Q: Rabbit cystatin C, a cysteine protease inhibitor, presents loops and a flexible N-terminal segment where greasy and charged side chains sit close together. How can a minibinder cover such a surface without stranding charges away from water?

Target sequence: ARTRQSPRLLGGLEDVDAQEKDVQRALGFAESEYNKGSNDRYHSRALQVVRARRQIVSGVKYYLDVLIGRTTCTKTQTNLANCPFHDQPDLQRKMLCSFEIYSVPWLNKISLLKSDCQNA

Starting binder: QSFKSLEELMKAMREVVEKRGFRVEVKNGYIYAYDKDGNLVEKAKIGEELVLFFYAMALAFKDEELKKYVEQLADFLQQ

The predicted pose of the binder on its target:
């Protein structure tokens, strides 16, 4: 085990477990923003969080590398979190996205700073 | 729980941190947190950094109640 001279609670960029509640909230926000900006009539959601990092800097910055997959549901349907992914080759779409998200939970503020997606 | 004063809120938040085995010291306008091994894990200027200080602790502990206390702290400091 490693002993630290100066722990990095503030300012350090650290890998984190995607299953942490605050990371899941940031992921949900990123998914929502992705769908708002896409011209696709189908809803997309995270297939996999490839990497999640977090940095506490006057708020919380999240860096999420996410494989986004097209689902069989349209954006107007309910219960979108459980929509199956398209699995037929001509309907299947996957995007590898890097999201930068800034959250100030005590001010109830969350914003997308940067989004970069490319075909996977 | 709502707190009547900033002093009561601060006491509650310190108690949460200290119950987790951390030691909290206040010196020269700063607050210091030390872990169970005696390592300094955070130093914050009393004032603007105080919200960040306790929020970082809440994330480290995965403590949702402490997060709610931090929201109240932010409210007190906005007044």
């Amino acid at each position: 085990a490693r002993t630290r001279q100066s722990p990095r609670l503030l300012g350090g960029l650290e890998d984190v477990d995607a299953q942490e509640k605050d990371v899941q909230r940031a992921l949900g926000f990123a998914e929502s923003e992705y769908n708002k900006g896409s011209n696709d009539r189908y809803h997309s959601r995270a297939l996999q969080v490839v990497r999640a990092r977090r940095q506490i800097v006057s708020g919380v910055k999240y860096y999420l590398d996410v494989l986004i997959g097209r689902t069989t549901c349209t954006k107007t349907q309910t219960n979108l979190a459980n929509c199956p992914f398209h699995d037929q080759p001509d309907l299947q779409r996957k995007m590898l996205c890097s999201f930068e998200i800034y959250s100030v939970p005590w001010l109830n503020k969350i914003s997308l700073l940067k989004s970069d997606c490319q075909n996977a | 729980q709502s707190f009547k004063s900033l002093e009561e809120l601060m006491k509650a938040m310190r108690e949460v941190v200290e119950k987790r085995g951390f030691r909290v010291e206040v010196k020269n306008g700063y607050i210091y947190a030390y872990d169970k091994d005696g390592n300094l894990v955070e130093k914050a200027k009393i004032g603007e950094e105080l919200v960040l200080f306790f929020y970082a602790m809440a994330l480290a502990f995965k403590d949702e109640e402490l997060k709610k206390y931090v929201e109240q702290l932010a409210d007190f400091l906005q007044q």

A: Each substitution can be judged against the parent, the best design so far. All structures and binding effects here are inferred by computation, not observed.

Q: What does Q78E do in the binder's third helix?

A: The starting design has no reliably modelled placement on the target, so Q78 has no assignable partners. The variant scores level with the parent and is set aside, the added charge leaving the placement unresolved.

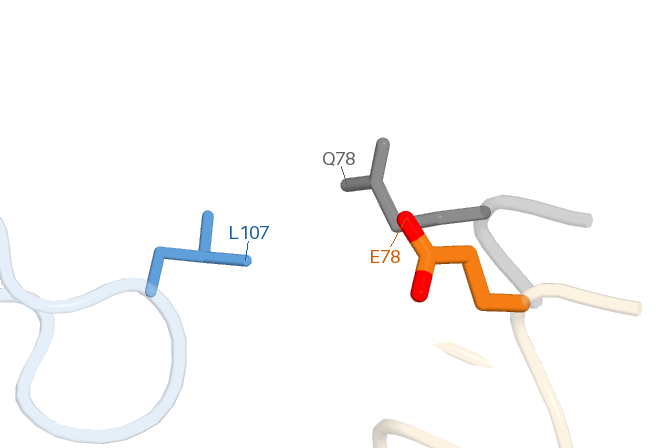
Q78E near target L107, with the old side chain gray, the new one orange and target residues blue. The close-ups each come from a single predicted structure, whose polar contacts are dashed; the text counts only contacts that most of the models share.

Q: And L52P, in helix 2?

A: L52's contacts are likewise unknown, and predicted affinity is essentially unchanged. Proline often disrupts helices, but seems tolerated here.

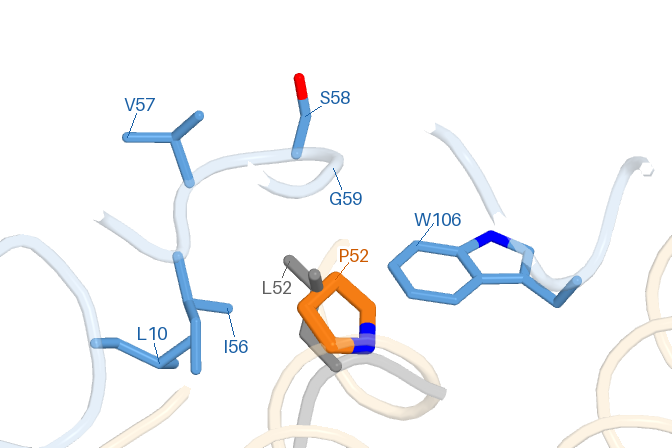
L52P with target I56, S58 and W106.

Q: What about A56K in the same helix?

A: It probably scores below the parent. Neither residue can be placed against the target, though a long, charged lysine might fit poorly in alanine's space.

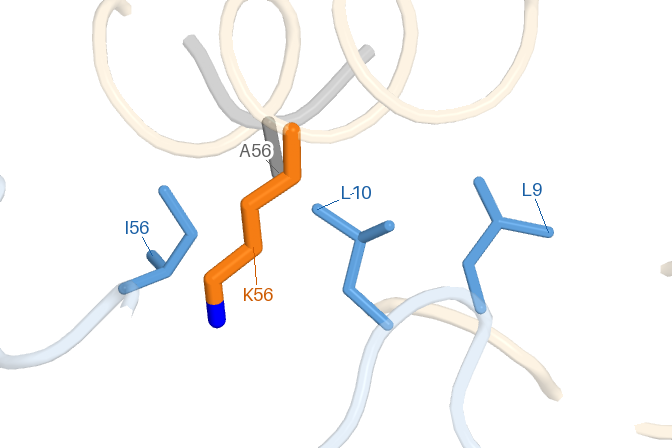
A56K with target L9, L10 and I56.

Q: And lysine next door, Y55K?

A: The modelled interaction gets weaker. No dependable contacts explain this, but losing the ring or adding a charge could be responsible.

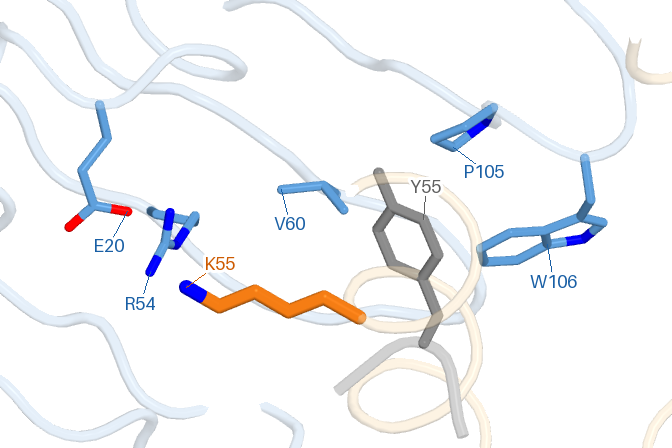
Y55K with target V60, P105 and W106.

Q: How does E42W fare, in the binder's third strand?

A: Trading the acid for a large aromatic group is computed to be neutral, and the binding geometry stays uncertain.

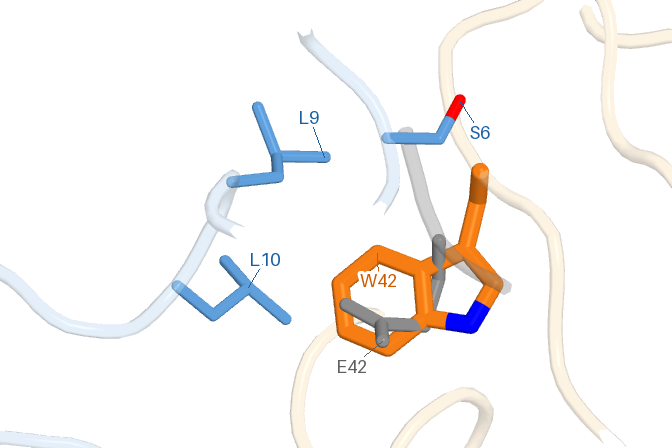
E42W with target S6, L9 and L10.

Q: What does Y55V do?

A: It is probably a predicted loss, again without a settled geometry. Since neither valine nor lysine appears to replace tyrosine, the ring itself may matter.

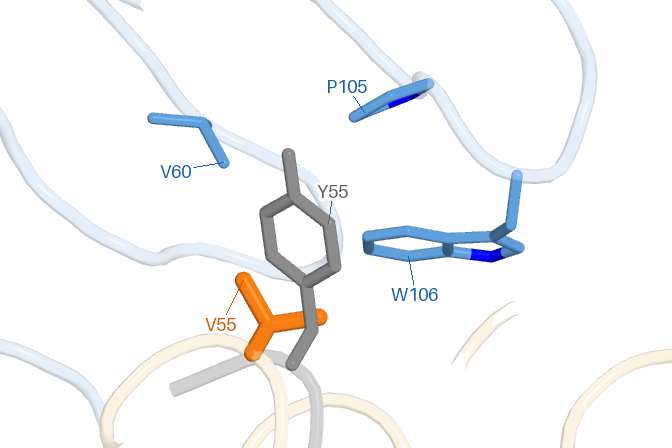
Y55V with target V60, P105 and W106.

Q: And the small, polar substitution L52S?

A: It scores about the same as the parent and remains unplaced. Leucine's bulk seems to add little at this stage.

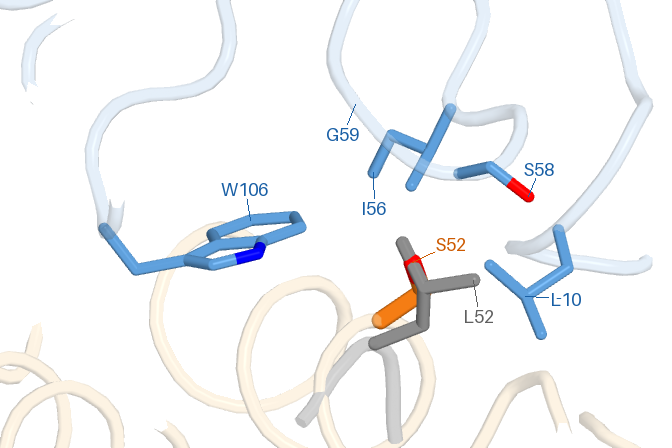
L52S with target I56, S58 and W106.

Q: What about K62F, in the loop after helix 2?

A: It is computed to be probably unfavorable. Partners are undefined for both residues, although exposing a greasy ring on a loop could carry a cost.

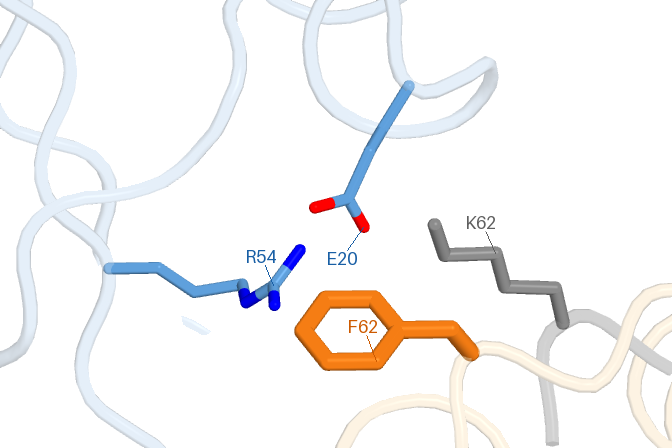
K62F with target E20 and R54.

Q: And E42Y?

A: This probably scores below the parent, which is still the starting design. With no trustworthy complex, its difference from tryptophan is unexplained.

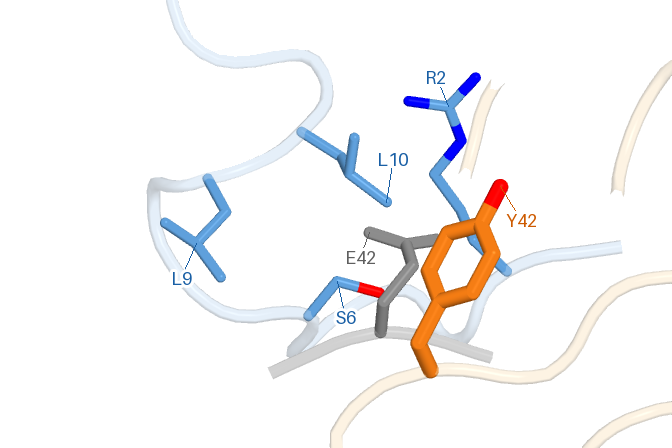
E42Y with target R2, S6, L9 and L10.

Q: What happens with V41Y, on the same strand?

A: V41 has no definable partners. The substitution is expected to enhance affinity, and this variant becomes the parent. The binder now takes a defined position, with Y41 grazing target S6, P7 and R8. Tyrosine may help settle the strand beside the target's N-terminal segment, though such light contact is an incomplete explanation.

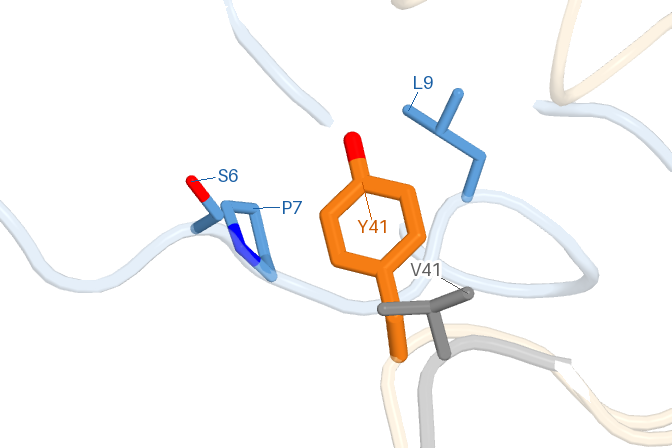
V41Y with target S6, P7 and L9.

Q: What does L52P do in this parent?

A: L52 rests against target I56, S58 and W106. Predicted affinity hardly moves, so leucine stays. P52 keeps only W106, while binder N39 hydrogen-bonds to target Q5 and binder L40 meets target R8. Binder K62 and E64 leave target E20 and K21, so gains and losses may cancel.

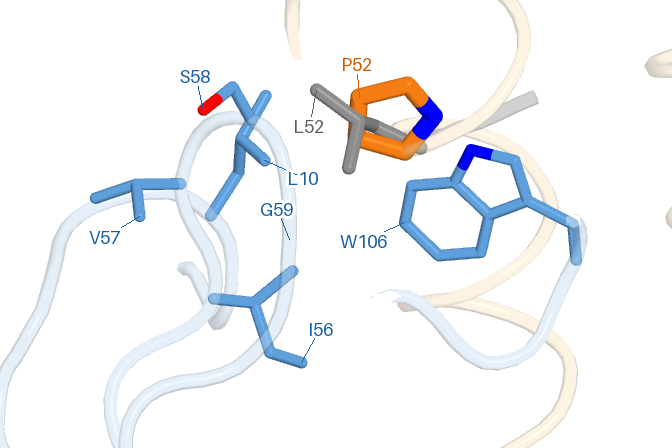
L52P with target I56, S58 and W106.

Q: And E42M?

A: E42 forms a salt bridge with target R8, hydrogen-bonds to the backbone of L9 and L10, and lies against L10. The modelled interaction gets weaker, and the binder loses its defined position. Methionine cannot reproduce those polar bonds, which may be why. Tryptophan's earlier neutrality comes in a design with no settled position to lose.

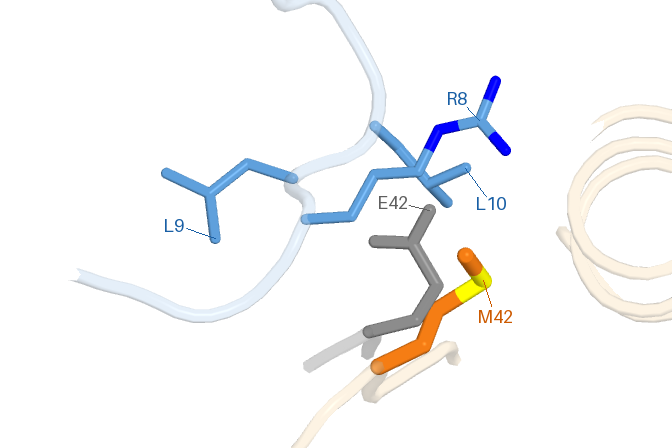
E42M with target R8, L9 and L10.

Q: What about L59N, in helix 2?

A: L59 nestles against target D22, R54 and I56. The result is a large predicted loss, with no reliable placement left. Leucine probably covers I56 and the carbon portions of the charged residues, a role that suits a polar amide poorly.

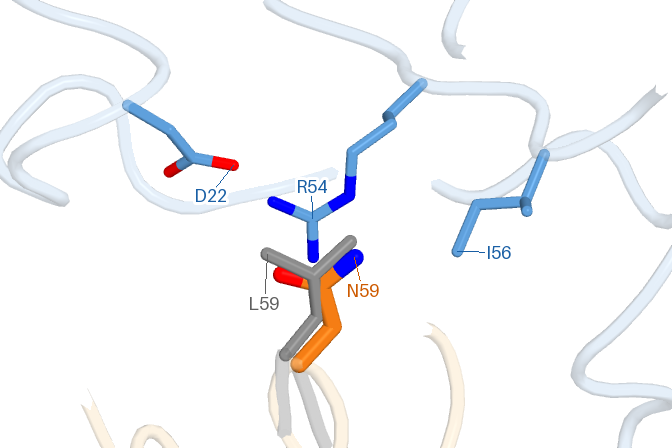
L59N with target D22, R54 and I56.

Q: And V51P, earlier in that helix?

A: V51 contacts target W106. The modelled interaction gets stronger, and the substitution joins V41Y in the parent. P51 retains W106 as the binder shifts: its L52 reaches target G59, V70 meets W106, and K67 forms a salt bridge with D22. Binder E42 loses its hydrogen bond to target L10, and binder K62 leaves E20. Proline often suits a helix's first turn and may improve the fit around the tryptophan.

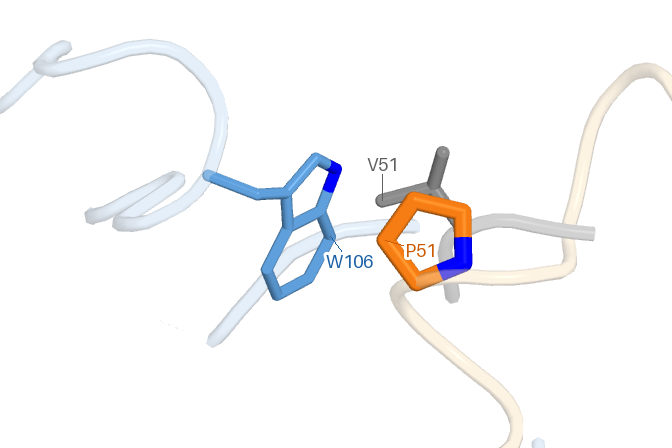
V51P with target W106.

Q: How does A60K fare, toward the helix's other end?

A: A60 only brushes target R8. The substitution is expected to reduce affinity. K60 finds no lasting partner, and the binder shifts, gaining contacts with target R4, S6 and E20 but losing ones with L9 and G59, plus the salt bridge from binder E71 to target R25. Lysine's size, or its positive charge near R8, may cause the move.

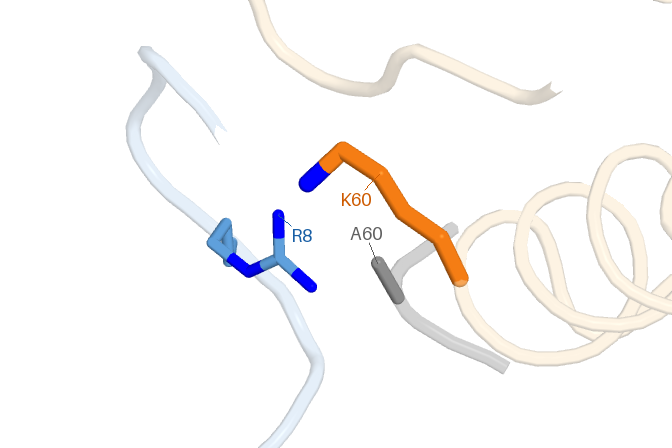
A60K with target R8.

Q: What does L52P do with P51 beside it?

A: L52 now touches target L9, I56, S58, G59 and W106. The substitution is computed to be favorable and is carried forward. P52 touches just S58 and W106, binder E42 no longer lies against target L9, and the salt bridges to target D22 and R25 disappear. The contacts do not explain the gain. Adjacent prolines may stiffen the helix entrance in a useful shape, which would fit the neutral results beside V51.

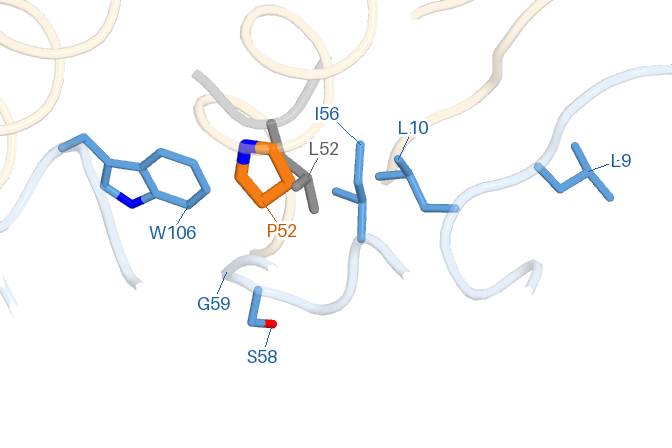
L52P with target L9, I56, S58, G59 and W106.

Q: And M57V, also in helix 2?

A: M57 has no persistent contact with the target. The variant scores far below the parent. V57 reaches target L9 and binder Y41 gains hydrogen bonds to P7 and R8, but binder P52 leaves S58. Methionine may support the binder's own core, where a shorter, beta-branched valine could disturb the helix.

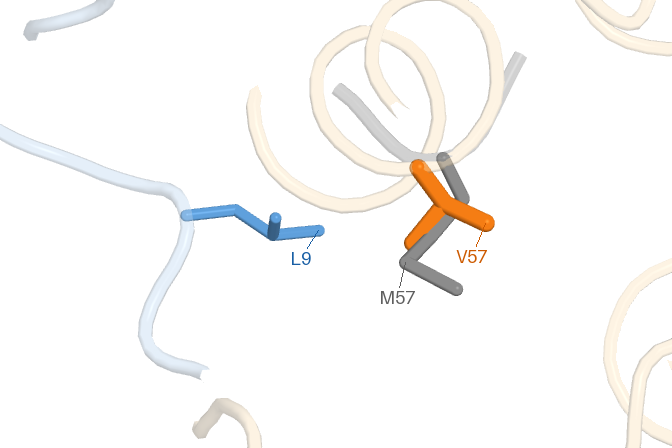
M57V with target L9.

Q: What about G47D, in the loop before helix 2?

A: G47 also lacks a steady target partner. The predicted loss is large. D47 finds no partner either, and binder P52 again leaves target S58, despite new contacts elsewhere with target R4, R8 and L9. The loop may need a backbone shape that glycine adopts more easily than aspartate.

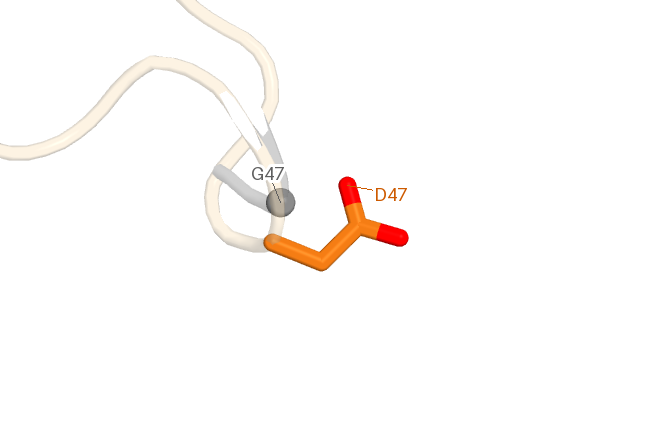
G47D, with no target residue close enough to be drawn.

Q: Which design comes out best overall?

A: The one carrying V41Y, V51P and L52P, which scores far above the start, with moderate confidence in its modelled interface.

Final binder: QSFKSLEELMKAMREVVEKRGFRVEVKNGYIYAYDKDGNLYEKAKIGEELPPFFYAMALAFKDEELKKYVEQLADFLQQ

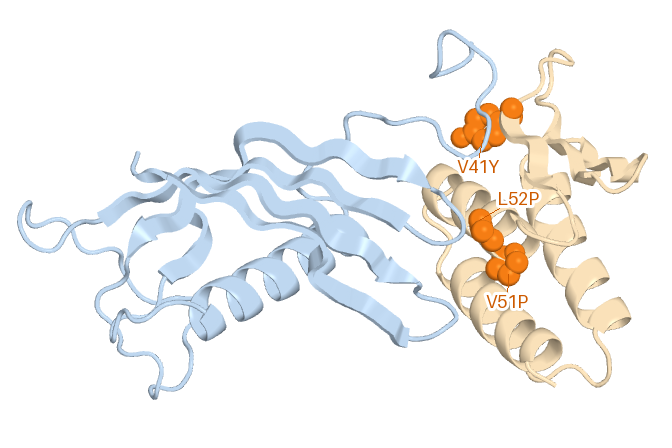
The final complex, with the target pale blue, the binder pale orange and the side chains changed by V41Y, V51P and L52P as orange spheres.

Q: So what does this target want from a binder?

A: The predictions favor a largely nonpolar cradle for target W106, formed by binder P51, P52, Y55, V70 and A74. Proline at 52 is favored only once P51 is present. An aromatic ring seems preferred at binder position 55, which also covers target V60 and P105. Nearby, the binder's small A56 and hydrophobic L59 cover target I56, with L59 extending to D22 and R54.

Along the target's N-terminal segment, binder D35 pairs with R2 and binder E42 lies against L10. The predictions favor keeping that glutamate, with tyrosine beside it at 41, although Y41 is not a main contact in the final model.

They disfavor lysine at binder positions 55, 60 and probably 56, asparagine at 59 and methionine at 42. They also favor retaining G47 and M57, which may hold the binder in shape without steadily touching the target.